Fitting a small binder to an archaeal JAB domain

The surface this binder covered, on an archaeal JAB domain-containing protein, came in two parts. One was a long loop leading into a strand, with hydrophobic side chains to rest against and backbone groups free to form hydrogen bonds. The other was a helix and the loop just after it. All the structures and binding verdicts here were computed rather than measured.

Target sequence: MSGAKPPVEPVLHPAEVIEAALERGDVHCDEVRQSLAWLGLHDYWANFYVISEIVGMEVSLLIDADDRCYVDWGTQSRVGLNPPAGSRIPFKVWTHTHPSGNPYWSFTDQNTLAIASSARLIERALVLGNCELKQAVWSAEPADDPISSEGPLSQWTNEDLTEYPEQESPWGVEVSS

Starting minibinder, 64 residues long: MTMNDMLITLLRNFPFFRGLPKTDEDQRELMRIFKDALRAVRAGKATPDDVEATRRRAKEIVSR

At the start, the binder's first helix laid L7, I8 and L11 across a patch formed by target P83, I89, F91 and L121. On either side, binder N4 and R12 hydrogen-bonded to the target's backbone. The second helix, from binder M31 to R42, ran past target I115, S118 and A119. Each step made one mutation in the working design, meaning the best sequence found so far.

The R18→Q variant, set against the starting design, was predicted to be a stronger binder. The arginine, in a binder loop, had made no lasting contact with the target. Glutamine settled against target N111 and hydrogen-bonded to it, while binder K35 picked up a contact with target S118. A neutral amide can both donate and accept hydrogen bonds, which probably made it a good partner for asparagine. Q18 joined the working design.

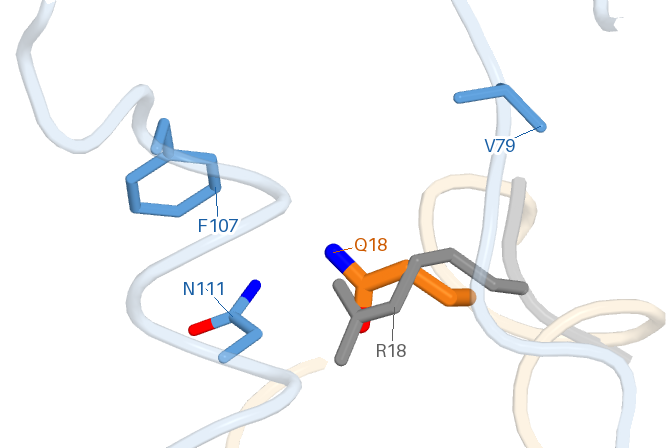
R18→Q near target F107 and N111, with the old side chain in gray, the new one in orange and target residues in blue. Throughout, dashed lines are the polar contacts of just the one model drawn; the text follows the consensus of the predictions, so the two can differ.

For R12→V, the call was that predicted binding was far down. From the first helix, the arginine had leaned on target P83 and formed hydrogen bonds with its backbone and with target N82. With valine, the binder could not be placed reliably. Valine's short side chain cannot make those bonds and is less at home in a helix, and either may have mattered. R12 stayed.

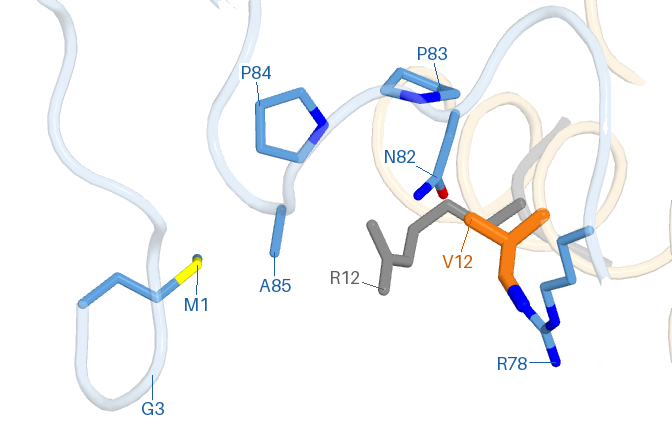
R12→V beside target N82, P83 and P84.

Where M31→K was made, the binder's modelled affinity fell sharply. This second-helix methionine had rested against target N111 and I115, and the lysine variant had no trustworthy bound arrangement. Lysine has similar reach but ends in a charge, which was probably unwelcome beside a hydrophobic isoleucine. The mutation was dropped.

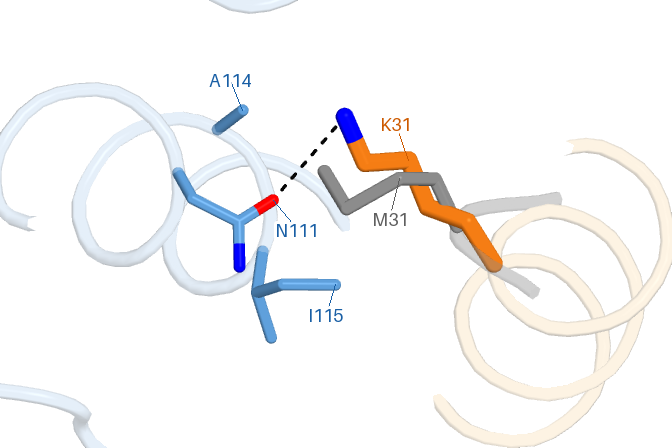
M31→K with target N111, A114 and I115.

With F14→R, binding was expected to be compromised. The phenylalanine ring had reached from the first helix to target I115. Where the arginine variant would sit was uncertain, but it plausibly suffered from trading a nonpolar contact for a charged group that prefers water. The working design kept F14.

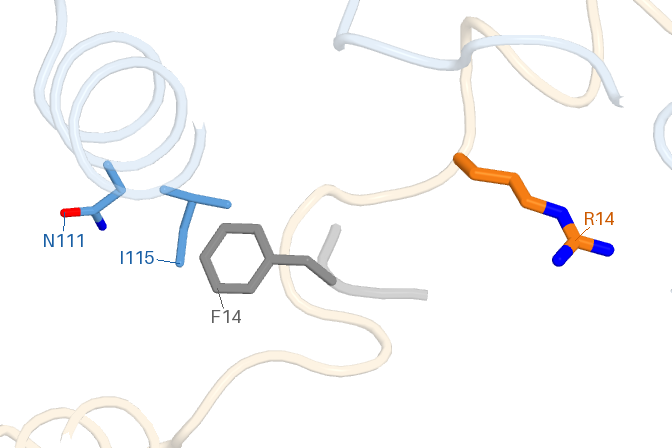
F14→R near target N111 and I115, with the variant laid onto the earlier design's pose.

M31→S on the binder sent predicted binding far below that of the working design. No convincing complex emerged to show what became of methionine's contacts with target N111 and I115. Serine is small and polar, so it probably could not fill the same space, and it was not kept.

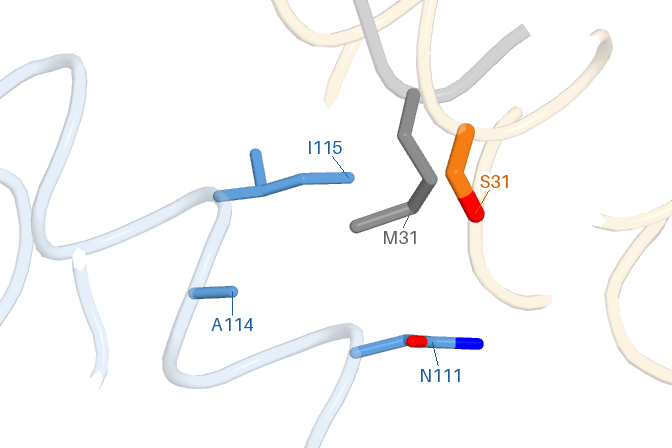
M31→S alongside target N111, A114 and I115.

What R42→F produced was much weaker computed binding. On the second helix, the arginine had touched target A119 and hydrogen-bonded to its backbone, despite lying near the like charge of target R120. Phenylalanine removed that possible repulsion, yet left the binder without a well-defined position. The hydrogen bond may have been worth more than the charge cost. R42 remained.

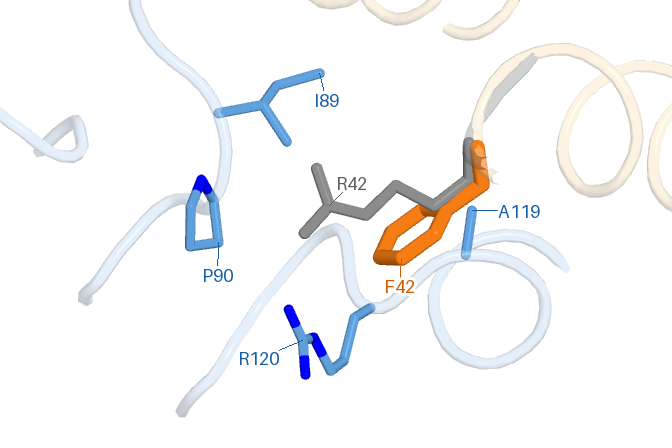
R42→F overlaid on the earlier design's pose, near target A119 and R120.

Compared with the working design, the N4→F variant was a far weaker binder in the prediction. This first-helix asparagine had hydrogen-bonded to the backbone of target S87 and I89 while lying against R88 between them. The variant gave no dependable picture of the interface, but a phenyl ring cannot form those bonds, so this end of the helix probably lost an anchor. N4 was retained.

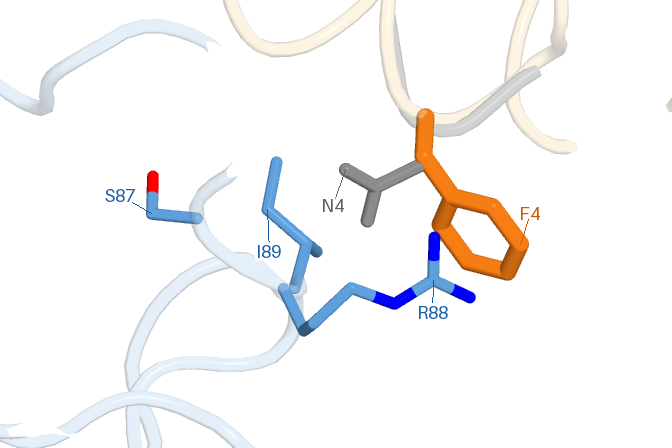
N4→F superimposed on the earlier design's pose, with target S87, R88 and I89.

The verdict on L7→F was a steep drop in predicted binding. Leucine, on the first helix, had fitted against target I89 and L121, whereas the variant's placement was unresolved. Both side chains are hydrophobic, which points to shape: the larger, rigid ring may not have fitted. Leucine stayed.

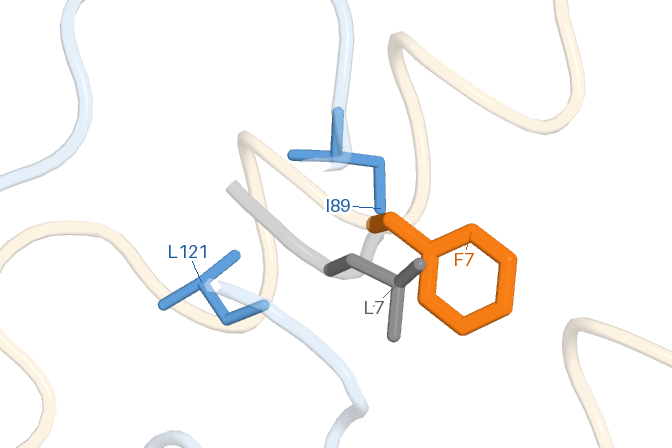
L7→F next to target I89 and L121.

When R42→L was made, modelled affinity declined. Leucine still touched target A119, but the hydrogen bond to its backbone was gone. Binder L7 also lost contact with target L121, as did binder R39 with target S118. Nonpolar contact alone seemed unable to replace what arginine did here, and the mutation was set aside.

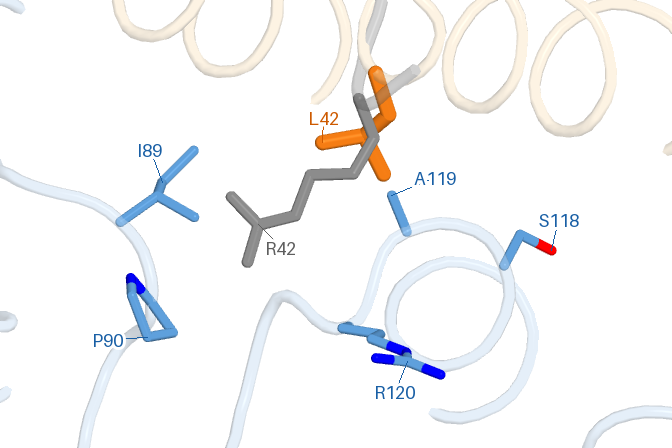
R42→L with target S118, A119 and R120.

With I8→V, binding was expected to improve. The first-helix isoleucine had contacted target P83, I89 and F91, and valine, one carbon smaller, kept P83 and I89. Meanwhile binder L11 reached target F91, and binder N4 came up against target I89. The trim may have let the helix sit more snugly while preserving its hydrophobic face. V8 was carried forward alongside Q18.

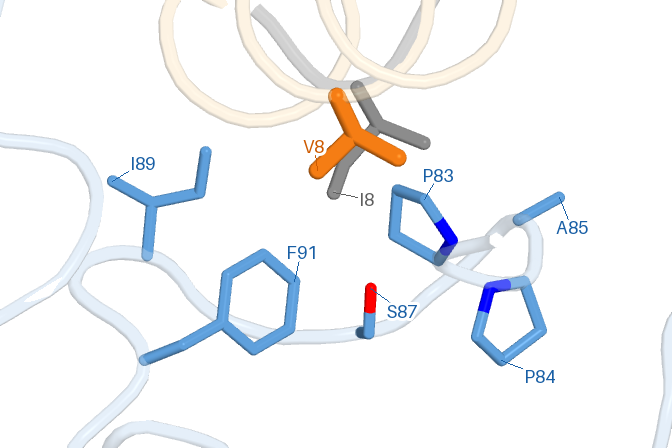
I8→V among target P83, I89 and F91.

M31→L left computed binding far down against the new working design. Methionine had touched both N111 and I115 on the target, but leucine held only I115. Binder Q18 lost its hydrogen bond to target N111, and binder N4 its packing against target I89, although binder R12 gained a contact with target P84. Being hydrophobic was apparently not enough, perhaps because branched leucine lacks methionine's reach and flexibility. M31 was kept.

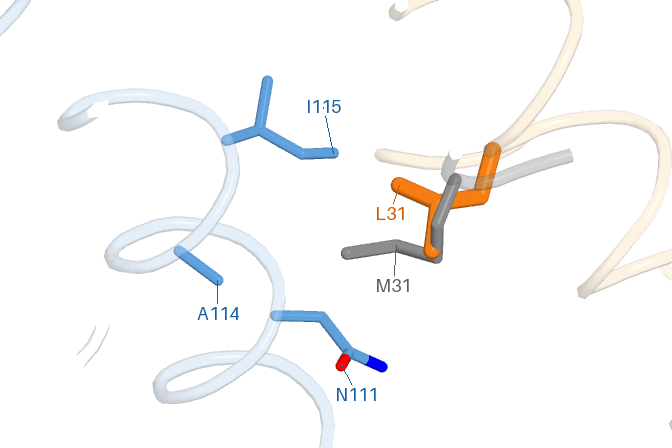
M31→L beside target N111, A114 and I115.

R42→H yielded much weaker predicted binding. In the working design, the arginine was hydrogen-bonded to the backbone of target A119 and R120. With histidine, no bound position could be trusted. Histidine can donate hydrogen bonds too, but it may have been too short to deliver them here, and it was discarded.

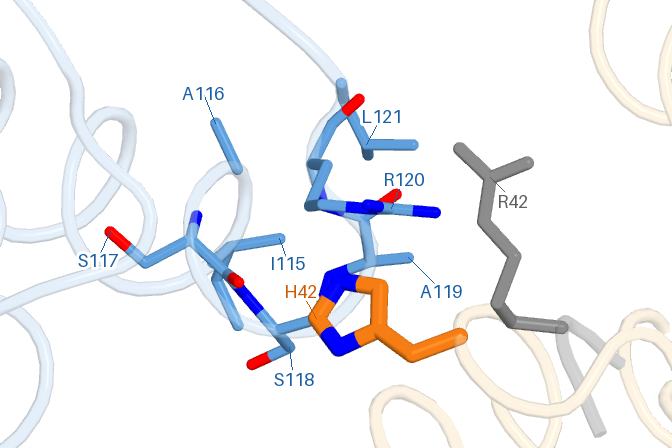
R42→H laid onto the earlier design's pose, near target S118, A119 and R120.

The R39→K variant was predicted to bind about as well as the working design. Arginine and lysine each lay against target S118 from the second helix, suggesting that either long, positive side chain could supply this contact. With no clear gain, R39 stayed.

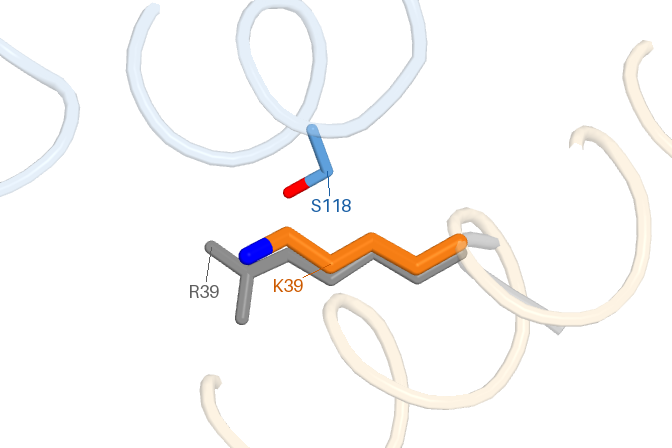
R39→K next to target S118.

For M31→N, the computed call was that binding was sharply down. Methionine's contacts with target N111 and I115 gave way to a complex too uncertain to read, and the mutation was rejected. Together with lysine, serine and leucine, asparagine suggested that this site needed length, flexibility and nonpolar character all at once.

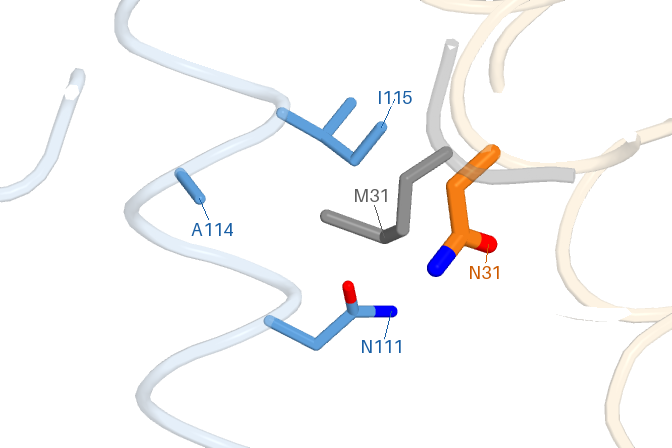
M31→N near target N111, A114 and I115.

Where P15→E was made, predicted affinity climbed a long way. The first-helix proline had only grazed target L81. Glutamate lay against both L81 and T112 of the target and hydrogen-bonded to the threonine. Binder Q18 changed partners too, leaving target N111 to bond with T112 and the backbone of T108, while binder K35 loosened its contact with target S118. Glutamate's carbon stem suits a leucine and its tip suits a hydroxyl, so the gain plausibly came from this new network, perhaps helped by removing a proline from a helix. E15 entered the working design.

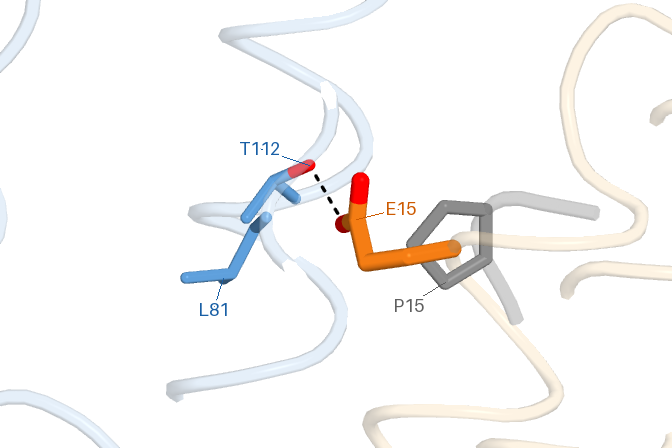
P15→E with target L81 and T112.

With V8→K, binding was expected to be badly compromised. Lysine kept valine's contacts with target P83 and I89, added A85, and hydrogen-bonded to the target backbone at P84, A85 and S87. Binder R12, Q18 and L38 gained contacts as well. However, binder N4 lost its bonds to the backbone of target S87 and I89, along with its contact with R88. Lysine seems to have displaced that anchor, and putting a charge by the hydrophobic patch may have added to the cost. Despite all the new contacts, V8 stayed.

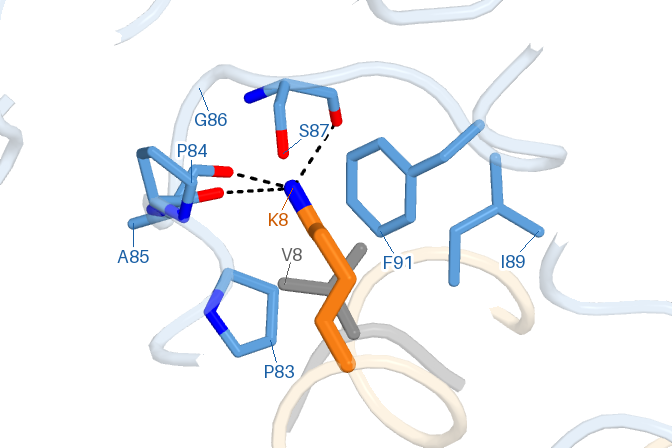
V8→K among target P83, P84, A85, S87 and I89.

K35→N on the binder left predicted binding essentially flat. The second-helix lysine had only brushed target I115 and S118, while asparagine formed a hydrogen bond to S118. The contacts do not explain why that brought no gain, though a new bond often just replaces one to water. K35 was retained.

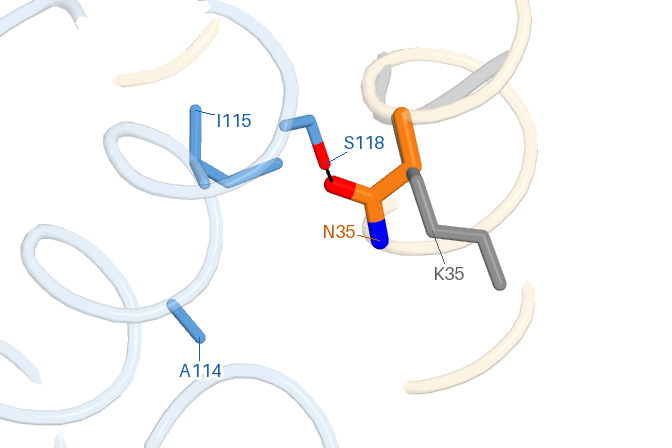
K35→N near target A114, I115 and S118.

The best design overall carried I8→V + P15→E + R18→Q. It was predicted to bind far better than the starting design, and its interface was modelled with confidence.

Final sequence: MTMNDMLVTLLRNFEFFQGLPKTDEDQRELMRIFKDALRAVRAGKATPDDVEATRRRAKEIVSR

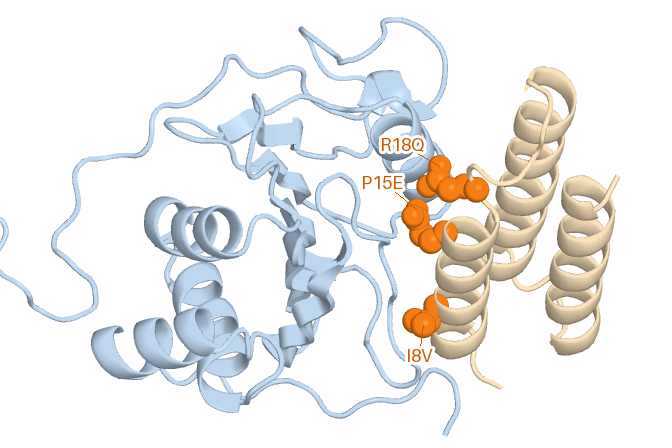
The final complex, with the target in pale blue, the binder in pale orange and the side chains that differ from the start as orange spheres.

Against the target's hydrophobic patch of P83, I89, F91 and L121, the predictions favored modestly sized aliphatic side chains: binder L7 and V8, next to L11, which was never varied. Against target N111 and I115, they favored the ring of binder F14 and the long, flexible chain of M31, which even leucine could not replace. Binder L38, also untested, lay against target S118, A119 and L121.

Around that core, the predictions favored polar side chains with the reach to make hydrogen bonds. Binder N4, R12 and R42 held the backbone of the target's loops, while E15 and Q18 engaged its helix around T108 and T112. Binder positions 35 and 39 each tolerated the one substitution tried. The changes to avoid, by these predictions, were a positive charge at binder position 8, 14 or 31, a bulky ring at 7, and anything that gave up the backbone hydrogen bonds made from 4, 12 or 42, even in exchange for new contacts.